Designing a minibinder against a Siphonobacter sulphohydrolase domain protein

This site asks a binder to cover nonpolar surface while accommodating the polar groups within it. Its helices display alanine, leucine and aromatic rings alongside arginine, and burying a charged or polar group without a partner generally costs energy. The target is an N-sulphoglucosamine sulphohydrolase C-terminal domain-containing protein from an unclassified Siphonobacter, possibly represented here by just one domain. All structures and binding outcomes below are computed predictions, not measurements.

Target sequence: MTSVELGNPAGKWLAAAALDRWHMYQGQPQKYGTQLVPDEGRYRLWDIDPDTTDEEQAQWNVPALAEMERRASQLTLENKARQKASFRTHHHHGLH

Starting minibinder, 85 residues: SSLEELSKEDREALEGAIEYVNSIIYAKKNGIDIFDEELLIEELKYGLGFMSPKGRERFKKMIDAFDKSNKSKSFAKDIVKEALN

Predicted structure:
């Protein structure tokens, strides 16, 4: 895994997210808590390695778990609103 | 493309962005469910928002060079295009 050794926020976030996606795609807990997944009409954090600390998250510019939980809730609300609106535009999805 | 003078920070950020894109390519290539393209786009938008304009331009050029005939890379290219809009 390539890691960012200095304090560039973009490098740290996307590197942490890449690592977490590698773990998630293999069915393993994520390290930094960057990944949300859909779950029965909602969004939730993918399982997080129990050894992960708040300090590790901060070092990689990953929001605290409480903030990621709020993000999951917000995405759930946005997704429900999008589904209601998409009925109005559904006939444009048949392109082929 | 012109030579882009990237800081060490931007080069490291570019490396992270490429690793992120590689994770998407891996999932698509192996038939792993990535669930929701909007999550990919939003994650990229967030991370790319911290990169300098020159860094983002370099990233775009690297992604634009992906082989269009490769379906997994083409998918990732579309995701990145949306994130850069």
């Amino acid at each position: 895994m390539t890691s960012v050794e200095l304090g560039n926020p973009a490098g740290k976030w996307l590197a942490a997210a890449a690592l977490d996606r590698w773990h998630m795609y293999q069915g393993q807990p994520q390290k930094y808590g960057t990944q949300l997944v859909p779950d029965e009409g909602r969004y939730r954090l993918w399982d997080i390695d129990p050894d992960t600390t708040d300090e590790e998250q901060a070092q990689w510019n990953v929001p605290a778990l409480a903030e990621m939980e709020r993000r999951a809730s917000q995405l759930t609300l946005e997704n429900k609103a999008r589904q209601k609106a998409s009925f109005r535009t559904h006939h444009h999805h048949g392109l082929h | 493309s012109s030579l882009e003078e990237l800081s060490k920070e931007d080069r490291e950020a570019l490396e992270g962005a490429i690793e992120y894109v590689n994770s998407i390519i891996y999932a698509k290539k192996n038939g792993i469910d990535i669930f929701d393209e909007e999550l990919l786009i939003e994650e990229l938008k967030y991370g790319l928002g911290f990169m300098s304009p020159k860094g983002r331009e370099r990233f775009k050029k690297m992604i634009d060079a992906f082989d269009k005939s490769n379906k997994s890379k083409s998918f990732a290219k579309d995701i990145v295009k949306e994130a850069l809009n």

The binder engages the target through its first two helices and the loop between them. On helix 1, Tyr20 lies against target Leu14, Ala17, Ala18 and Arg21. In the loop, Phe35 covers target Val37 and Pro38. On helix 2, Glu43 forms a salt bridge with target Arg21, and Phe50 rests on target Pro9 and Ala10. Each candidate makes swaps in the current lead, initially this starting binder, and is compared with it.

The candidate p.Phe35Leu + p.Gly47Met underperforms in silico. Binder Leu35 keeps target Val37 but loses Pro38, while Met47 gains packing against target Trp13 and Leu14. Binder Glu43 also loses its hydrogen bond to target Gln35. The added packing apparently fails to repay these losses.

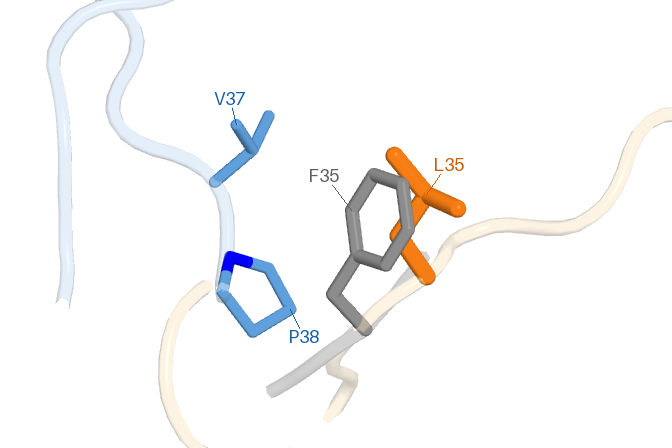
The p.Phe35Leu swap beside target Val37 and Pro38, with the old side chain gray, the new one orange and target residues blue. Throughout, dashed lines are the polar contacts of just the one model drawn; the description keeps to bonds found in a majority of the models.

With p.Ala17Met + p.Leu44Phe, the modelled interface deteriorates sharply. Binder Met17 reaches target Leu14, which alanine only grazes, but Phe44 loses the contact that leucine makes with that same residue. Two enlarged side chains may be more than this region can accommodate.

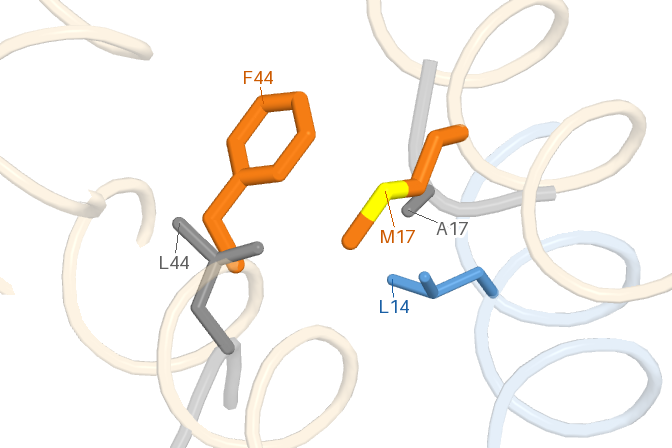
The swaps p.Ala17Met + p.Leu44Phe around target Leu14.

The pair p.Lys8Met + p.Asp36Ile gives a far poorer predicted binder. In the lead, Lys8 has no steady target contact and Asp36 hydrogen-bonds to target Tyr43. An isoleucine side chain cannot make that bond, but the candidate cannot be placed reliably on the target, so the cause remains uncertain.

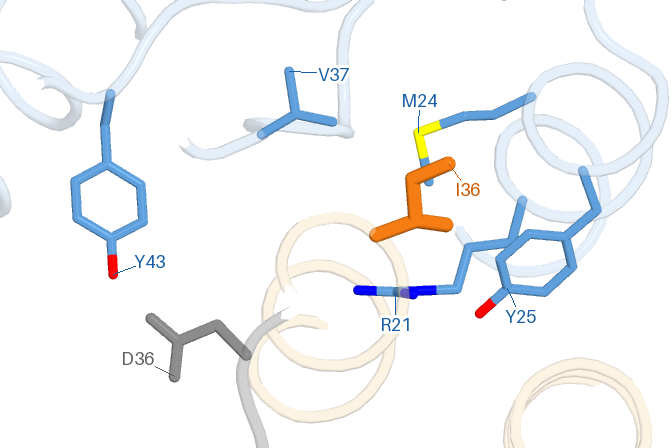
The p.Asp36Ile swap laid onto the lead's pose, with target Arg21, Tyr25, Val37 and Tyr43.

For p.Leu40Thr + p.Leu48His, predicted binding is greatly reduced. The lead's Leu40 lies against target Arg21, and its Leu48 only brushes target Leu14. No dependable binding arrangement emerges with these more polar replacements, perhaps because they disturb the binder's own helix packing.

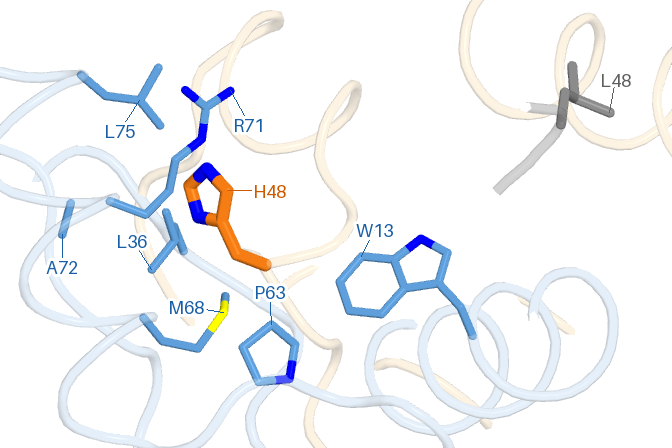
The p.Leu48His swap overlaid on the lead's pose, with target residues including Trp13, Leu36 and Pro63.

The swaps p.Asp36Gln + p.Leu40Glu leave predicted binding essentially unchanged. Binder Gln36 trades the hydrogen bond to target Tyr43 for contact with Pro38. Binder Glu40 keeps the packing against target Arg21 and adds a salt bridge, while binder Ser23 replaces Tyr20 as a hydrogen-bond partner of that arginine. Gains and losses seem to balance, and the lead stays.

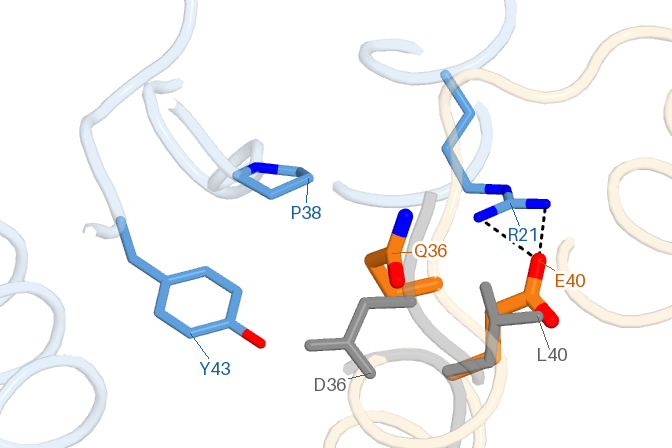
The swaps p.Asp36Gln + p.Leu40Glu with target Arg21, Pro38 and Tyr43.

The candidate p.Phe50Gln + p.Arg58Val performs about as well as the lead in silico and is not kept. Binder Gln50 retains target Ala10 and exchanges contact with Pro9 for a hydrogen bond to Asn61, plausibly an even trade. Binder position 58, on helix 3, makes no lasting target contact with either side chain.

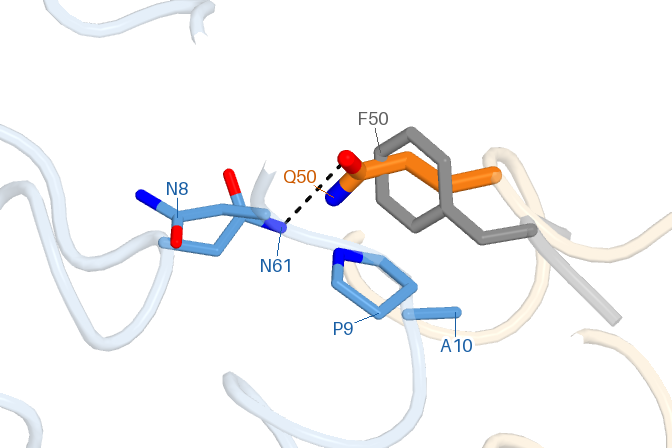
The p.Phe50Gln swap with target Asn8, Pro9, Ala10 and Asn61.

Introducing p.Glu43Pro + p.Leu44Glu is predicted to weaken binding severely. In the lead, Glu43 bonds to target Trp13, Arg21 and Gln35, and Leu44 touches target Leu14. Proline removes the carboxylate and tends to break helices, while glutamate puts charge at a nonpolar contact. Either could explain why no trustworthy bound structure results.

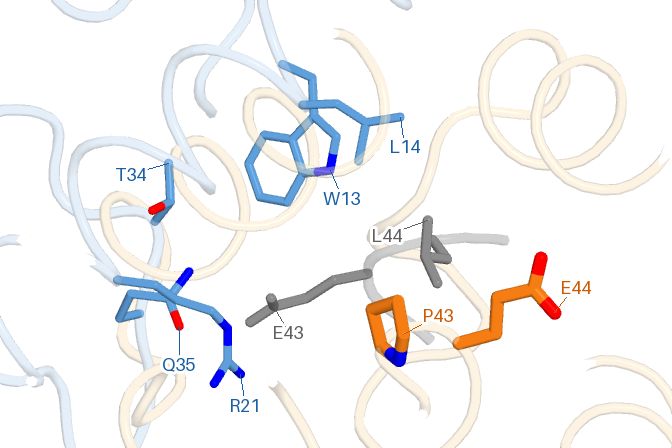
The swaps p.Glu43Pro + p.Leu44Glu laid onto the lead's pose, with target Trp13, Leu14, Arg21 and Gln35.

With p.Tyr20Glu + p.Asp36Leu, predicted binding is reduced. Binder Glu20 still touches target Leu14 and forms a salt bridge with Arg21, but no longer covers Ala17 and Ala18. Binder Leu36 meets target Pro38 instead of bonding to Tyr43, and binder Phe35 loses both its partners. A new charge pair seems insufficient to replace so much packing.

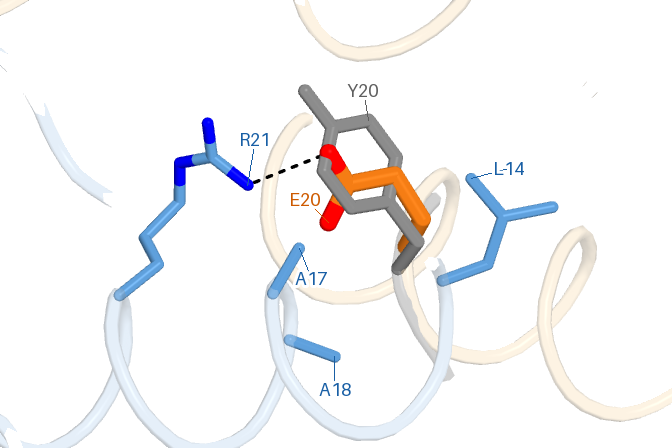
The p.Tyr20Glu swap with target Leu14, Ala17, Ala18 and Arg21.

The pair p.Glu15Asn + p.Ala27Thr makes little difference to predicted binding. Binder position 15 gives up target Thr2, and position 27 leaves target Tyr25 for a glancing contact with Arg21. New contacts elsewhere, including a salt bridge from binder Glu38 to target Arg82, may compensate. Neither swap is retained.

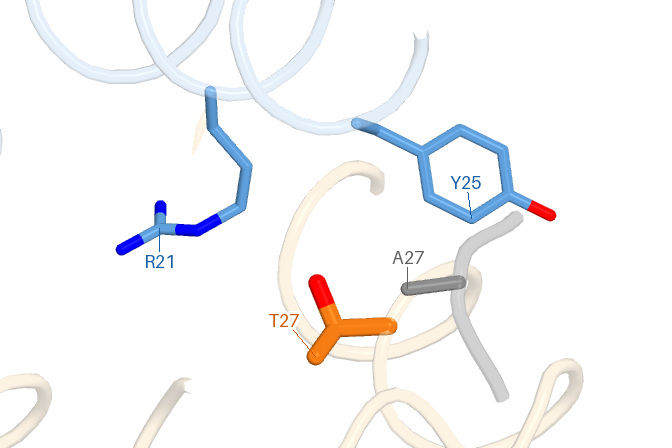
The p.Ala27Thr swap with target Arg21 and Tyr25.

The candidate p.Leu48Ile + p.Met51Gln underperforms by a wide margin in silico, and its placement on the target is uncertain. The old contacts do not explain this, since binder Leu48 scarcely reaches target Leu14 and Met51, in the following loop, has no steady target partner. These residues may instead support the binder's fold.

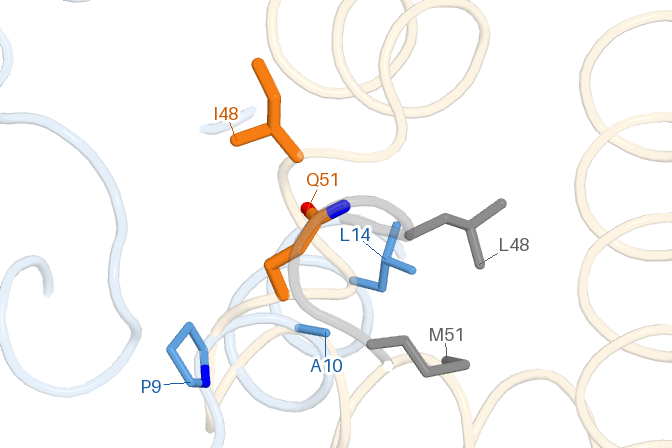
The swaps p.Leu48Ile + p.Met51Gln overlaid on the lead's pose, with target Pro9, Ala10 and Leu14.

Combining p.Ile34Trp + p.Phe50Val gives a poorer predicted binder. In the binder's loop, Trp34 packs against target Met24 and Tyr25, where isoleucine makes little contact, but its neighbour Phe35 loses target Val37 and Pro38. The shorter binder Val50 keeps target Ala10 and loses Pro9. A disturbed loop and reduced reach could both contribute.

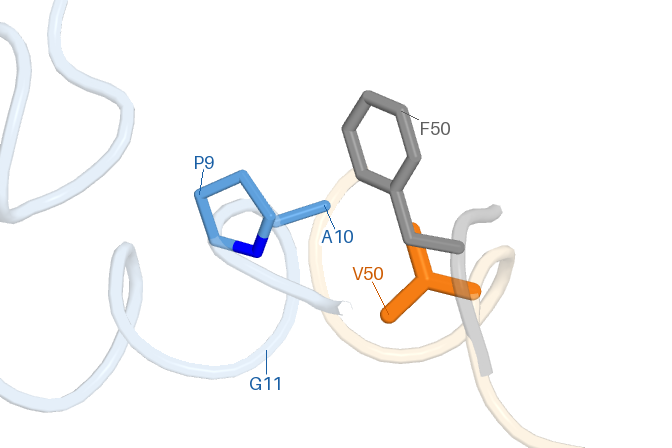
The p.Phe50Val swap with target Pro9, Ala10 and Gly11.

With p.Ser23Thr + p.Tyr46Arg, the modelled interface improves, and this becomes the current lead. Where binder Ser23 touches target Trp22, threonine, with its extra methyl group, meets target Ala18, Arg21 and Tyr25. Binder Arg46 preserves the packing against target Trp13, reaches Pro63 and hydrogen-bonds to the backbone of Asn61. Both swaps broaden contact, so neither can take the credit alone.

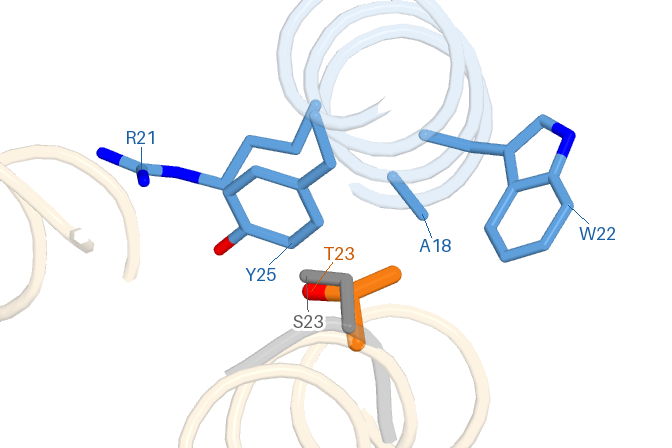
The p.Ser23Thr swap with target Ala18, Arg21, Trp22 and Tyr25.

On this lead, p.Tyr20Glu + p.Asp36Gly is predicted to weaken binding greatly. Binder Glu20 pairs with target Arg21 and touches Ala18, but loses Leu14 and Ala17. Binder Gly36 has no side chain to offer target Tyr43, and the salt bridge from binder Glu42 to target Arg71 also disappears. Glutamate again looks a poor substitute for the ring, although both tests also remove binder Asp36.

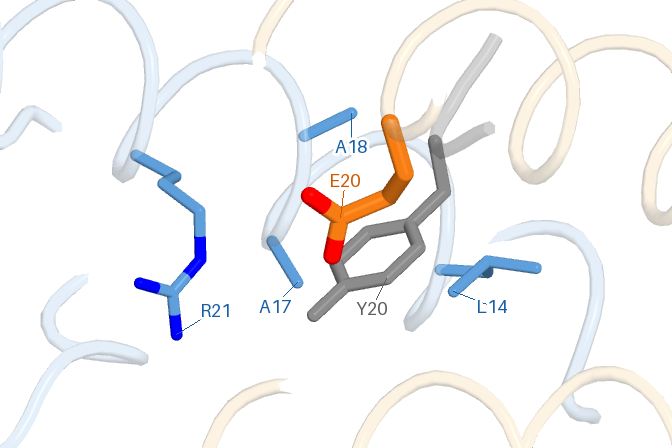
The p.Tyr20Glu swap beside target Leu14, Ala17, Ala18 and Arg21.

The candidate p.Gly16Ala + p.Phe50Met outperforms the current lead in silico and replaces it, carrying Thr23 and Arg46 forward. Binder Ala16 fits against target Gly11, Leu14 and Ala15, which glycine hardly reaches, and alanine also generally favors a helix. Flexible binder Met50 keeps target Pro9 and Ala10 and touches Trp13 in place of Asn61. Together they probably improve the nonpolar fit, even though binder Arg46 loses its bond to the target backbone.

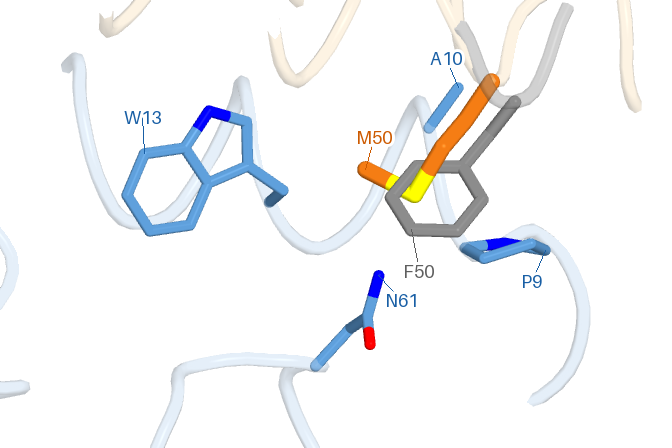
The p.Phe50Met swap with target Pro9, Ala10, Trp13 and Asn61.

For p.Glu9Asp + p.Tyr20Phe, predicted binding is about unchanged, so the lead stands. Binder Asp9 still touches target Asn8 but loses the backbone hydrogen bond. Binder Phe20 cannot hydrogen-bond to target Arg21, yet covers it along with Leu14, Ala17 and Ala18. This suggests that the ring matters more than its hydroxyl.

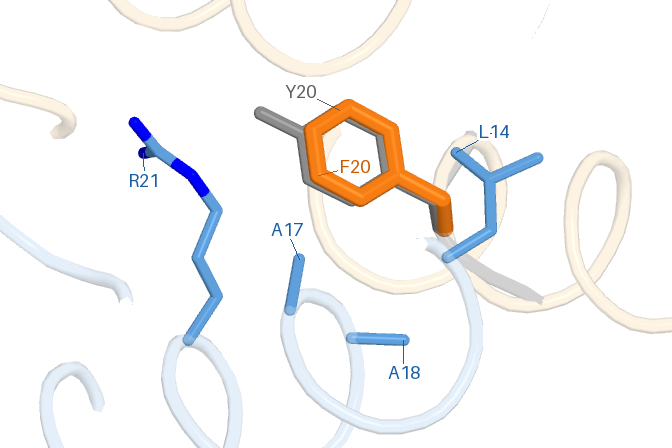
The p.Tyr20Phe swap with target Leu14, Ala17, Ala18 and Arg21.

With p.Ile34Gln + p.Met50Gln, the modelled interface deteriorates. Binder Gln50 keeps target Ala10 and bonds to Asn61, but gives up Pro9 and Trp13. Binder Gln34 finds no steady partner, and Phe35 loses target Val37 and Pro38. Since glutamine at position 50 is tolerated in an earlier candidate, the cost may lie in the loop, in losing methionine's particular fit, or in both.

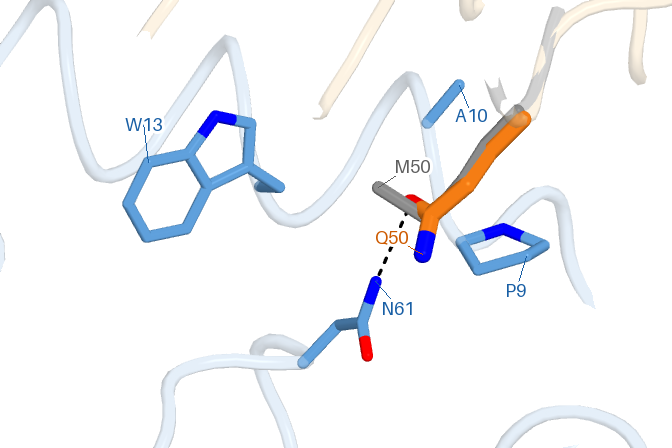
The p.Met50Gln swap with target Pro9, Ala10, Trp13 and Asn61.

The best design overall carries p.Gly16Ala + p.Ser23Thr + p.Tyr46Arg + p.Phe50Met. It is a far better predicted binder than the starting design, and its interface is modelled with confidence.

Final sequence: SSLEELSKEDREALEAAIEYVNTIIYAKKNGIDIFDEELLIEELKRGLGMMSPKGRERFKKMIDAFDKSNKSKSFAKDIVKEALN

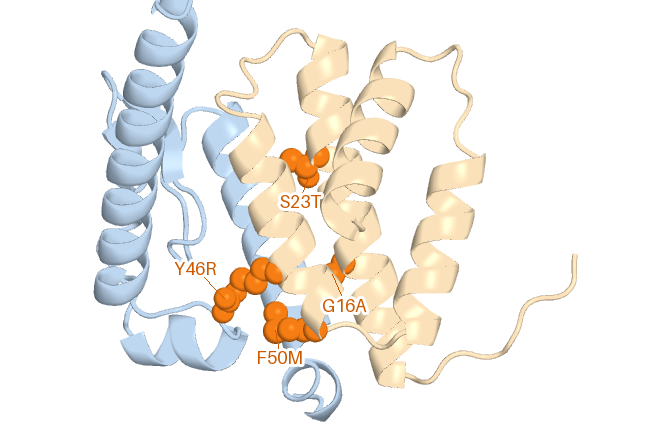
The whole final complex, with the target pale blue, the binder pale orange and side chains that differ from the start as orange spheres.

Because every swap comes paired with another, preferences at single positions remain inferences. On binder helix 1, the predictions favor close nonpolar packing: a small alanine at 16 against target Gly11, Leu14 and Ala15, an aromatic ring at 20 over target Ala17, Ala18 and Arg21, and threonine at 23 beside target Trp22 and Tyr25. In the binder's loop they favor Phe35 on target Pro38, flanked by Ile34 and a polar residue at 36. On helix 2 they favor keeping Glu42 and Glu43 opposite target Arg71 and Arg21, with long, flexible Arg46 and Met50 against target Trp13.

The predictions disfavor trading the binder's ring at 20 for a charge, putting proline in helix 2, and altering the loop so that position 35 leaves target Pro38. They also argue for preserving binder Leu44 and Leu48: although these touch little of the target, every candidate that replaces either is a far poorer predicted binder.